The target is an SRPBCC family protein from Zhihengliuella.

Target sequence: MSQINISRAVGINAGPDVIRPFLTDFRAWPEWAPLGHLDPALRREYHGAEAGVGAVYEWSGSRETGSGVMTITAITEDHVQIHLEFHEPFKGSSDHTFSLDPVPGRDGSNPKDVTEVTWTMVGFQSGLRGLVAKLFGKLEVRMAEAITQALLDLKYRVEGEEPVGEPDRVRAES

Starting nanobody, numbered sequentially along the chain: QVQLVESGGGLVQAEGSLRLSCLVSGDLFNKYPLGWYRQAPGKQREFVARILKDGGTKYADSVRGRFTISKDNSKKTLYLQMGSLQPEDTAVYYCRLFSPKLYWGQGTQVTVSS

Predicted complex (target, then binder):
């Protein structure tokens, strides 16, 4: 069994209370997260709570994304925890933590108006295809790139401003 | 369906005042923070002010001390009181709901003459 551990962080110019709803409503995740593919065969189902702890998102029908289930398992002031189970093409699981850490804001007007958002994913892949991808690093690289882009999309959607000329940095943490 | 409708824009002399309003239809008014953005001709849209559910506020540096954001929960209306207006405040002003789904108003023009 191989393990993947990816951590990426971005600074968002909003407080945790502004950001948290974007993470806890699965119906809106396709707008910023990697699960926003336009595959017409993809079926999405939502169960449990409408948002927050106990919200459940289930997908199936797409050969590109496979099938699985995500559940929000905990929400605190500082983090959101999500458990994901893959069913197809291979069984596996991953745990996702979004940490929301207030940082000093620019010009001191409100130091708690800036948040460092860290997305940490710990996943287990099994089977021959998972092992081959892990050994060559291709799965981890692709997932890290998707997480990085999703964090930038989250930042831009929360902030509501268009990107300036130089891109924001998303820093790796491990 | 959620709709945001801005009003109160217009032409005003420098150092003048205006109050913008944004009526929010639907049940989301009290669920998320609300805010104002503006876009001047040839410029990127920029943040102006935000108000949280509990009443906490944040302002862009360029408007702090001159603009006041407020809301009336019973009327489902967001306000922006703009004072000491300058020609640089000329823009289309947009109301926004800080929900994961994007909800923006159509905008209201504010023109500040020198």
């Amino acid at each position: 069994m191989s393990q993947i551990n990816i951590s990426r962080a971005v600074g968002i110019n909003a407080g945790p209370d502004v950001i948290r709803p974007f993470l806890t409503d699965f119906r809106a995740w396709p707008e910023w997260a990697p699960l926003g593919h336009l595959d017409p065969a993809l079926r999405r189902e939502y169960h449990g709570a409408e948002a927050g702890v106990g919200a459940v998102y289930e997908w199936s029908g797409s050969r590109e994304t496979g099938s699985g289930v995500m559940t929000i398992t905990a929400i605190t002031e500082d983090h959101v925890q999500i458990h994901l189970e893959f069913h197809e093409p291979f069984k596996g699981s991953s745990d996702h933590t979004f940490s929301l850490d207030p940082v000093p804001g620019r010009d001191g007007s409100n130091p708690k108006d800036v948040t460092e958002v860290t997305w940490t994913m710990v996943g287990f892949q099994s089977g021959l295809r998972g092992l081959v991808a892990k050994l060559f690093g291709k799965l981890e690289v692709r997932m890290a790139e998707a997480i990085t882009q999703a964090l930038l999309d989250l930042k831009y959607r929360v902030e509501g401003e268009e990107p300036v000329g130089e891109p924001d940095r998303v820093r790796a943490e491990s | 369906q959620v709709q945001l409708v801005e009003s109160g824009g217009g032409l005003v002399q420098a150092e003048g005042s205006l109050r913008l309003s944004c009526l929010v239809s639907g049940d989301l008014f009290n669920k998320y923070p609300l805010g104002w953005y503006r876009q001047a001709p040839g410029k990127q849209r920029e943040f102006v002010a935000r108000i949280l559910k509990d009443g906490g506020t944040k302002y862009a540096d360029s408007v702090r001390g001159r603009f006041t954001i407020s809301k009336d929960n019973s009327k489902k209306t967001l306000y922006l009181q703009m004072g000491s207006l300058q020609p640089e405040d000329t823009a289309v002003y947009y109301c926004r709901l800080f929900s994961p789904k994007l909800y923006w108003g159509q905008g209201t023009q504010v023109t500040v003459s020198s």

All structures and outcomes below come from computational prediction and have not been tested experimentally.

The first mutant carries Tyr32→Phe/Leu102→Phe and is, in short, predicted to bind far worse than the starting design. In the binder's CDR1, Phe32 rests against target Pro21 just as the tyrosine does. In CDR3, Phe102 only grazes target Arg157, as does the leucine. One replacement removes a hydroxyl group and the other adds a rigid ring, but the unchanged contacts do not explain the loss. The starting design remains the baseline.

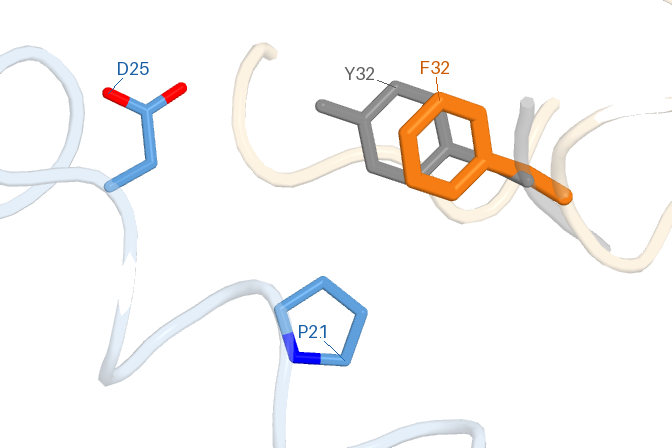
Tyr32→Phe near target Pro21 and Asp25, with the old side chain in gray, the new one in orange and target residues in blue. In every panel, a dashed line is a polar contact in that particular model; the text follows the consensus of the predictions, so the two can differ.

Modeling suggests that, upon Lys101→Glu, the binder loses much of its affinity. The original CDR3 lysine makes only slight contact with target Ala28, yet the mutant cannot be placed on the target with confidence. Charge reversal is a plausible cause, since this part of the target includes Asp25 and Glu31, which could repel a new carboxylate. Lys101 stays.

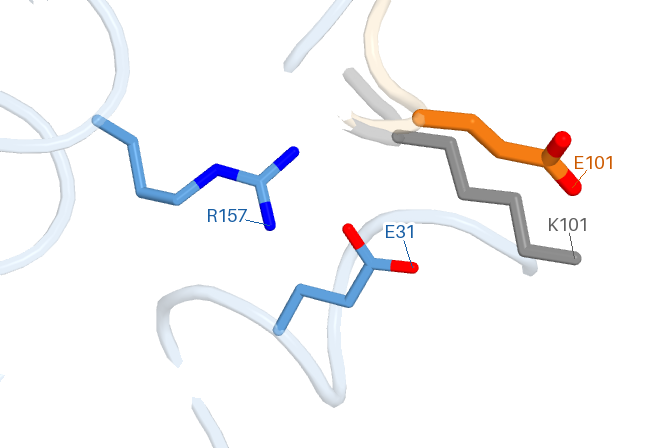
Lys101→Glu, shown with target Glu31 and Arg157.

For Arg50→Ser/Leu52→Ala/Ser99→Gly, the predicted effect on binding is strongly unfavorable. All three original residues touch the target lightly: in CDR2, Arg50 brushes target Asn13, Ala14 and Val18 and Leu52 brushes Val18, while Ser99 in CDR3 lies at the edge of target Phe22. The mutant has no reliable bound arrangement. Shortening the CDR2 side chains may strip away peripheral support, and glycine may loosen CDR3, but these effects cannot be separated. The baseline is unchanged.

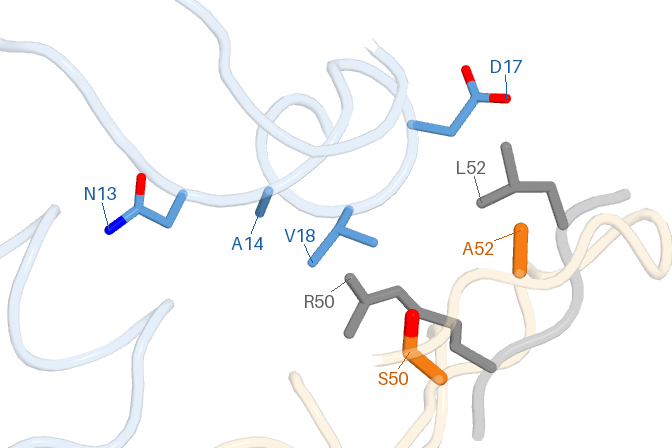
Arg50→Ser/Leu52→Ala beside target Asn13, Ala14, Asp17 and Val18.

With Leu102→Val installed, the nanobody is expected to be a superior binder. Where the leucine merely skims target Arg157, the valine sits against both Arg157 and Phe22. Valine is shorter and branches closer to the backbone, which may let this stretch of CDR3 settle more closely against the target, at least with its present neighbors in the loop. This mutant becomes the baseline.

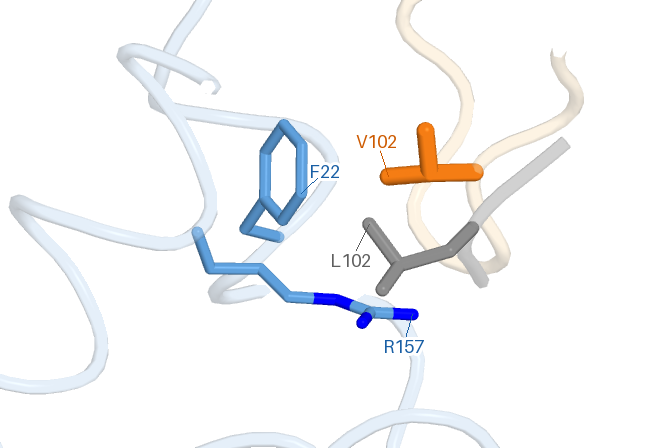
Leu102→Val with target Phe22 and Arg157.

The verdict on Arg50→Lys/Thr57→Leu/Phe98→Leu is that predicted binding is much weaker. In the baseline, binder Arg50 hydrogen-bonds to the backbone of target Asn13 and lies against Ala14 and Val18. Binder Phe98, in CDR3, also covers Val18, while Thr57 in CDR2 has no consistent contact. No dependable complex emerges for the mutant. Lysine keeps the charge but lacks arginine's flat array of hydrogen-bond donors, and leucine offers less surface than a phenyl ring, so either could contribute. None of the three is retained.

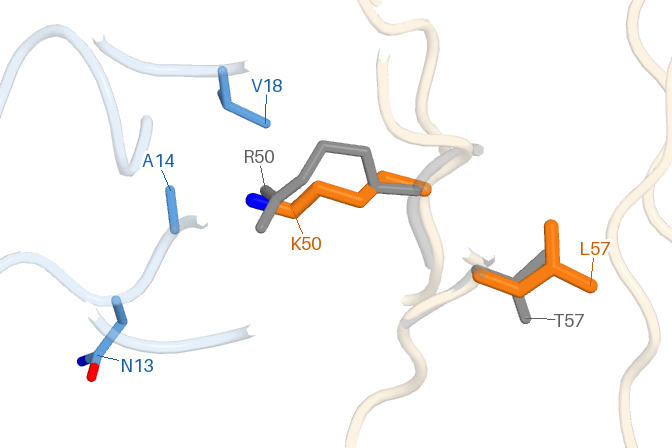
Arg50→Lys/Thr57→Leu, superposed on the baseline complex, with target Asn13, Ala14 and Val18.

Upon Phe98→Tyr/Lys101→Tyr, the modeled binder gains affinity. Tyr98 preserves the aromatic contact with target Val18. Tyr101 lies against target Arg27 and Ala28, whereas the lysine only glances off Ala28 and Arg157. Framework Tyr37 also acquires a contact with target Glu161. A broad ring plausibly covers the Ala28 patch better than a flexible lysine, although the gain can be credited only to the pair. Both tyrosines enter the baseline.

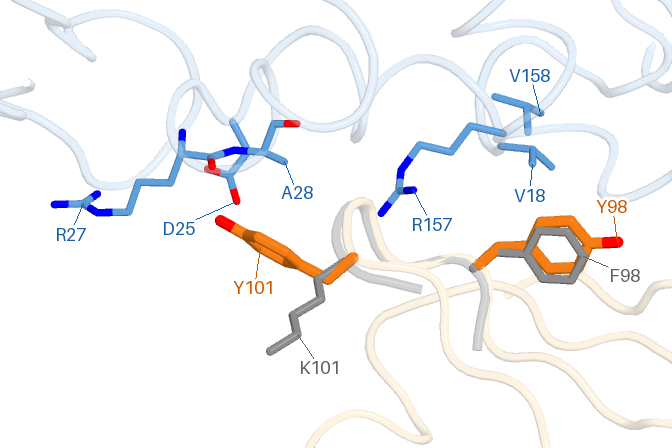
Phe98→Tyr/Lys101→Tyr among target Val18, Asp25, Arg27, Ala28, Arg157 and Val158.

The reversion Val102→Leu has a roughly neutral predicted effect on binding. Leucine keeps the contact with target Arg157 but gives up Phe22, and framework Gln44 loses its contact with target Val164. The earlier advantage of valine therefore seems to depend on context: with the two tyrosines present, reaching Phe22 from this position appears dispensable. The baseline keeps Val102.

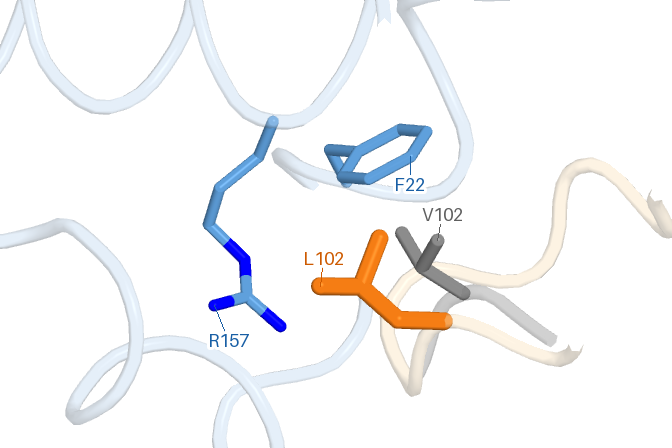
Val102→Leu with target Phe22 and Arg157.

With Lys58→Gly/Pro100→Ala in place, the nanobody is expected to be a far inferior binder. In the baseline, Lys58 in CDR2 leans on target Asp113. Pro100 in CDR3 nestles among target Pro21, Phe22 and Ala28, and its backbone hydrogen-bonds to Arg157. The mutant's position on the target is uncertain. Alanine supplies neither the ring surface nor the backbone restraint of proline, and glycine removes a positive side chain beside an acidic one. Either loss could matter, and the baseline stands.

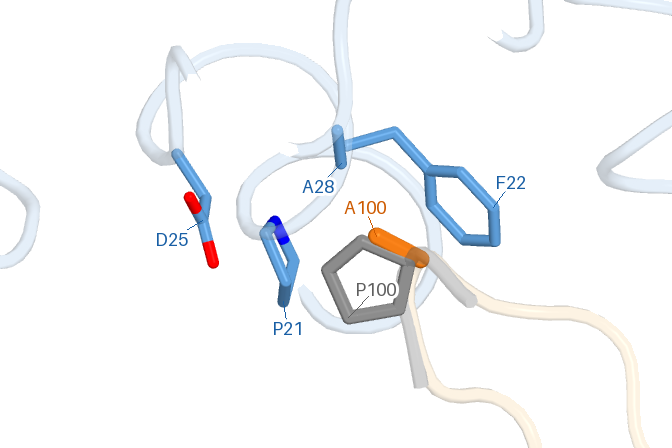
Pro100→Ala, overlaid on the baseline complex, with target Pro21, Phe22, Asp25 and Ala28.

In brief, the Gly56→Ser/Tyr59→Trp/Val102→Gln mutant is predicted to bind better. The two CDR2 positions make no lasting contact with the target before or after replacement. Gln102 stays against target Arg157 but leaves Phe22. Elsewhere in the binder, Tyr101 gains a hydrogen bond to target Asp25 and Gln44 comes against target Glu161, while the backbone of Pro100 loses its bond to Arg157. The benefit may thus be indirect, arising from small adjustments in how the loops sit, and no single replacement can claim it. All three are carried into the baseline.

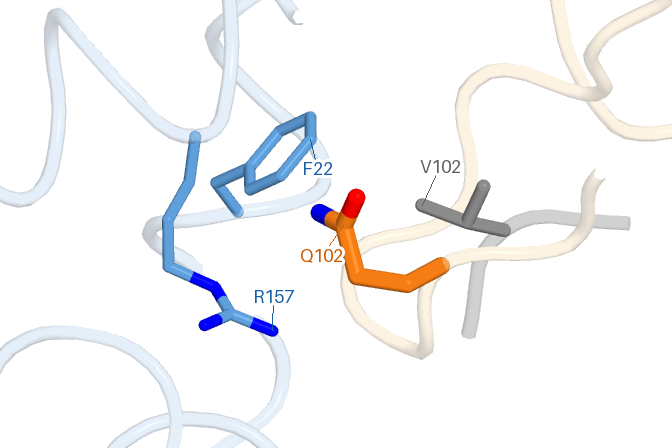
Val102→Gln with target Phe22 and Arg157.

Modeling indicates that Tyr98→Asn/Tyr101→Trp/Gln102→Glu costs the binder much of its affinity. Asn98 trades the contact with target Val18 for a hydrogen bond to the backbone of Val158. Trp101 lies against target Ala28 and Glu31 but abandons Asp25 and Arg27, and Glu102 forms a salt bridge with target Arg157. The binder shifts, separating its Arg50 from target Asn13 and Ala14 and its Gln44 from Glu161. The new polar interactions apparently do not repay what is lost across the interface, so the baseline is kept.

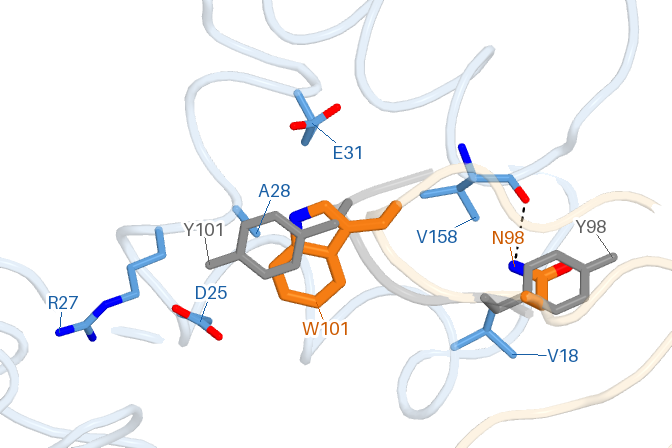
Tyr98→Asn/Tyr101→Trp with target Val18, Asp25, Arg27, Ala28, Glu31 and Val158.

The computed effect of Pro33→Lys/Tyr98→Glu/Pro100→Trp is highly unfavorable for binding. In the baseline, Pro33 in CDR1 and Tyr98 both meet target Val18, while Pro100 fits against target Pro21, Phe22 and Ala28. The mutant yields no trustworthy complex. It brings two charges to a nonpolar contact and puts a large indole where a compact ring sits, and any of these could be disruptive. The replacements are discarded.

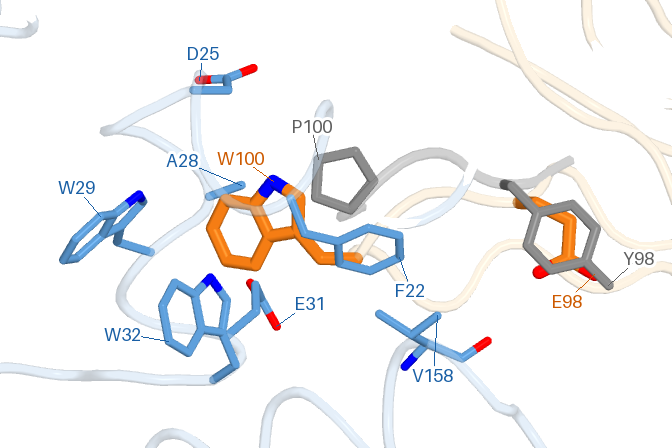
Tyr98→Glu/Pro100→Trp, superposed on the baseline complex, with target residues including Phe22, Ala28, Trp29 and Val158.

Carrying Pro33→Ile/Leu52→Phe/Lys58→Gln, the nanobody is predicted to be an inferior binder. Locally, each replacement adds something: Ile33 reaches target Asp17 as well as Val18, Phe52 makes fuller contact with Val18 than leucine does, and Gln58 hydrogen-bonds to target Asp113. The binder moves, however, so that its Tyr32 leaves target Pro21 and its Arg50 loses target Asn13 and Ala14. Extra bulk around Val18 may be pushing it out of register. The baseline does not change.

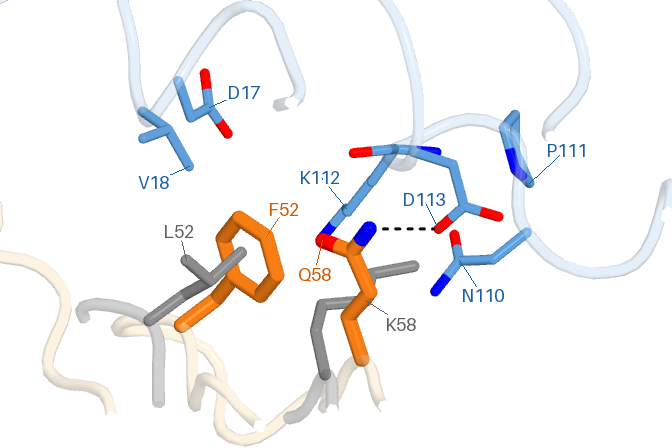
Leu52→Phe/Lys58→Gln with target Asp17, Val18, Pro111 and Asp113.

For Pro33→Asn/Arg96→Leu/Tyr98→Trp, the short answer is that predicted binding is far worse. In the baseline, Arg96 in CDR3 hydrogen-bonds to the backbone of target Arg157 and Val158, which a leucine side chain cannot do. The other replacements alter the residues covering target Val18, making one polar and the other larger. The model finds no convincing way to dock this mutant, so the individual contributions remain unresolved, and none is adopted.

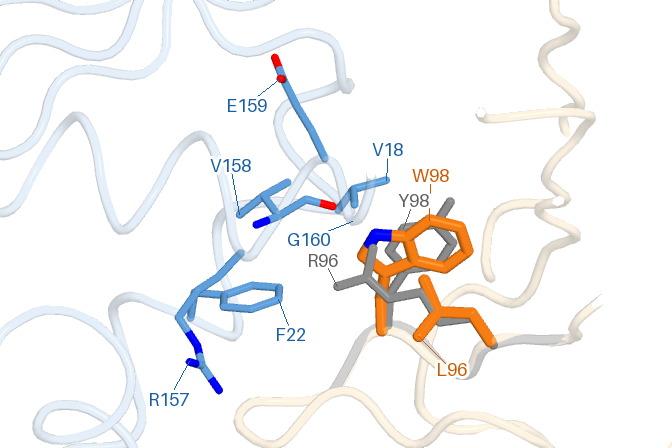
Arg96→Leu/Tyr98→Trp, overlaid on the baseline complex, with target Val18, Phe22 and Arg157 through Gly160.

Upon Pro33→Tyr/Tyr101→Glu, the binder is modeled to lose a great deal of affinity. The small proline beside target Val18 gives way to a much larger ring. At binder position 101, a carboxylate replaces the tyrosine that hydrogen-bonds to target Asp25 and covers Arg27 and Ala28. No bound arrangement is well supported. Repulsion from Asp25 would agree with the earlier glutamate mutant, although crowding near Val18 may also contribute. The baseline is retained.

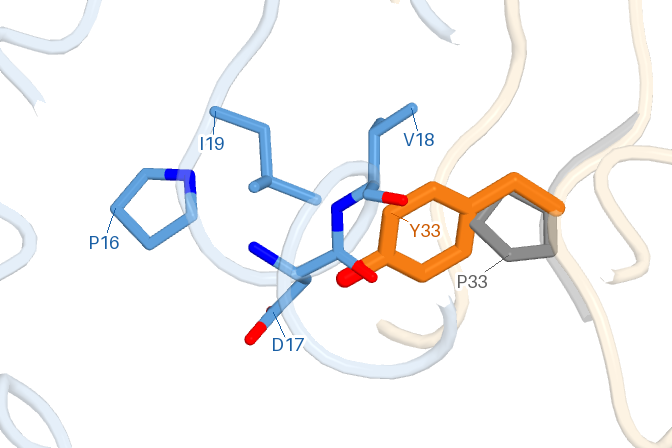
Pro33→Tyr, superposed on the baseline complex, with target Pro16, Asp17, Val18 and Ile19.

The predicted effect of Ser99→Asn/Pro100→Arg on binding is markedly unfavorable. Binder Ser99 has only a marginal contact with target Phe22, but Pro100 is closely fitted to Pro21, Phe22 and Ala28. The mutant cannot be positioned reliably. A long, charged arginine seems poorly suited to that nonpolar patch and would also free the loop backbone, though an effect of the asparagine cannot be excluded. Neither replacement is kept.

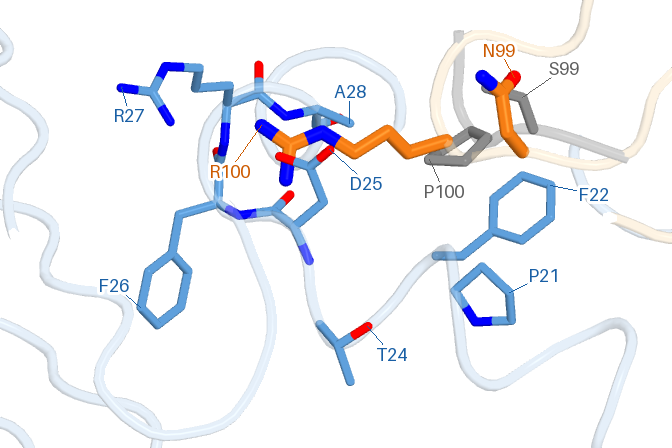
Ser99→Asn/Pro100→Arg, overlaid on the baseline complex, with target residues including Pro21, Phe22, Asp25 and Ala28.

With Leu52→Met/Arg96→Gln/Tyr101→Arg installed, the nanobody is expected to prove a much poorer binder. It also docks differently: Met52 grazes target Glu159 and Gly160, whereas the leucine grazes Val18. Gln96 has no consistent contact, so the bonds to the backbone of target Arg157 and Val158 disappear. Arg101 forms salt bridges with target Asp25 and Glu50, but in lying against Arg27 and Ala28 it brings two positive charges close together. The new ion pairs seem unable to compensate for the lost binding geometry, and the baseline stays.

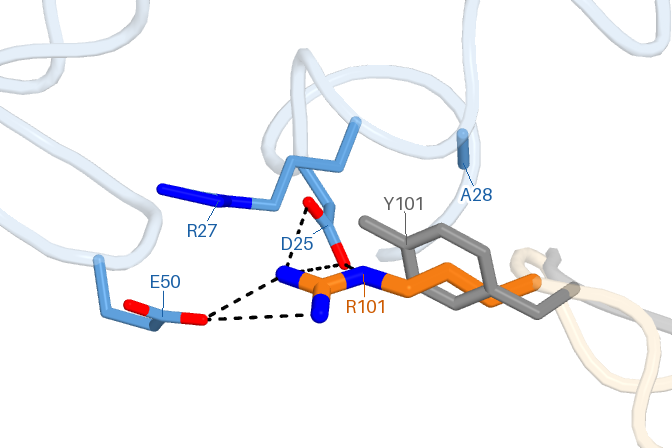
Tyr101→Arg with target Asp25, Arg27, Ala28 and Glu50.

The summary for Arg96→Ser is that computed binding is far weaker. Serine is probably too short to reach the backbone of target Arg157 and Val158, and without arginine the model settles on no credible complex. These target residues lie at the end of a helix, where exposed carbonyl groups are natural partners for a guanidinium group. Because this replacement stands alone, it singles out binder Arg96, whose loss could also account for the mutants bearing leucine or glutamine there. The arginine remains.

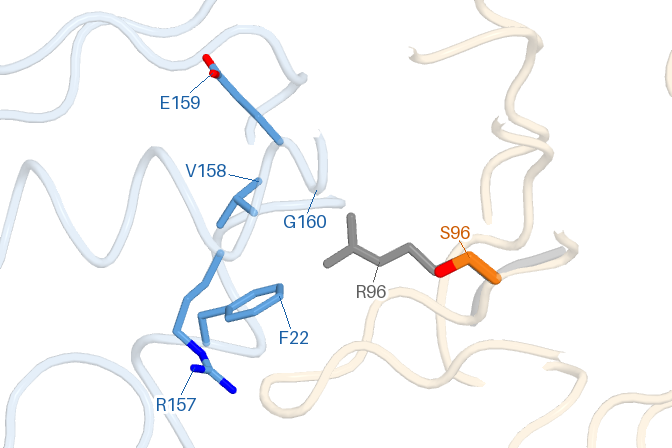
Arg96→Ser, superposed on the baseline complex, with target Phe22 and Arg157 through Gly160.

Modeling suggests that, upon Pro33→Lys, the binder's affinity drops sharply. The baseline proline rests against target Val18, whereas the lysine mutant has no well-defined place on the target. A compact, rigid, nonpolar residue appears to suit this contact, and proline may also help shape CDR1. This reading agrees with the combined mutants containing isoleucine, asparagine, tyrosine or lysine here, though only lysine is tested alone. Pro33 is retained.

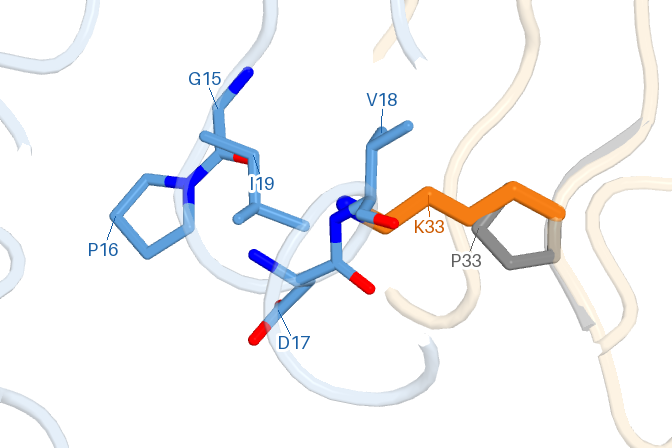
Pro33→Lys, overlaid on the baseline complex, with target Gly15 through Ile19.

The best design overall carries Gly56→Ser/Tyr59→Trp/Phe98→Tyr/Lys101→Tyr/Leu102→Gln relative to the starting nanobody. It is predicted to bind far better than the start, and its interface is modeled with confidence.

Final sequence: QVQLVESGGGLVQAEGSLRLSCLVSGDLFNKYPLGWYRQAPGKQREFVARILKDGSTKWADSVRGRFTISKDNSKKTLYLQMGSLQPEDTAVYYCRLYSPYQYWGQGTQVTVSS

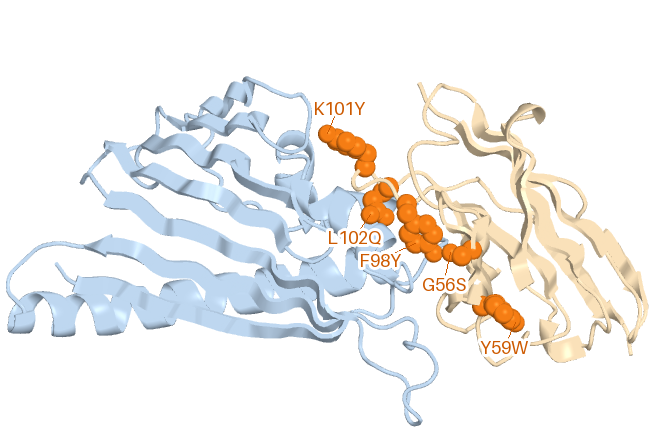
The whole final complex, with the target in pale blue, the binder in pale orange and the side chains that differ from the start as orange spheres.

The predictions favor a binder that covers the target's nonpolar helical patch with rings of well-matched size. Binder Pro33 and an aromatic residue at position 98 meet target Val18, Tyr32 meets Pro21, and Pro100 fits against Pro21, Phe22 and Ala28. At binder position 101, the favored tyrosine combines coverage of target Arg27 and Ala28 with a hydrogen bond to Asp25. Position 102, beside target Arg157, is more permissive, accommodating valine, leucine or glutamine.

Around this patch, the predictions favor hydrogen bonds to the target backbone. Binder Arg96, which engages target Arg157 and Val158, has the clearest support. Binder Arg50 engages target Asn13 and, in the final design, also pairs with Asp113, which Lys58 contacts as well. Framework Tyr37, Gln44, Arg45, Phe47 and Trp104 hold the target segment from Glu159 to Glu161, although none is tested by replacement.

The clearest changes to avoid in the binder are serine in place of Arg96, lysine in place of Pro33 and glutamate at position 101. Combined mutants also argue, less directly, against altering Pro100 or Arg50 and against adding charge or much bulk around target Val18. In these predictions, a new salt bridge or hydrogen bond does not rescue a mutant that has moved away from its established contacts.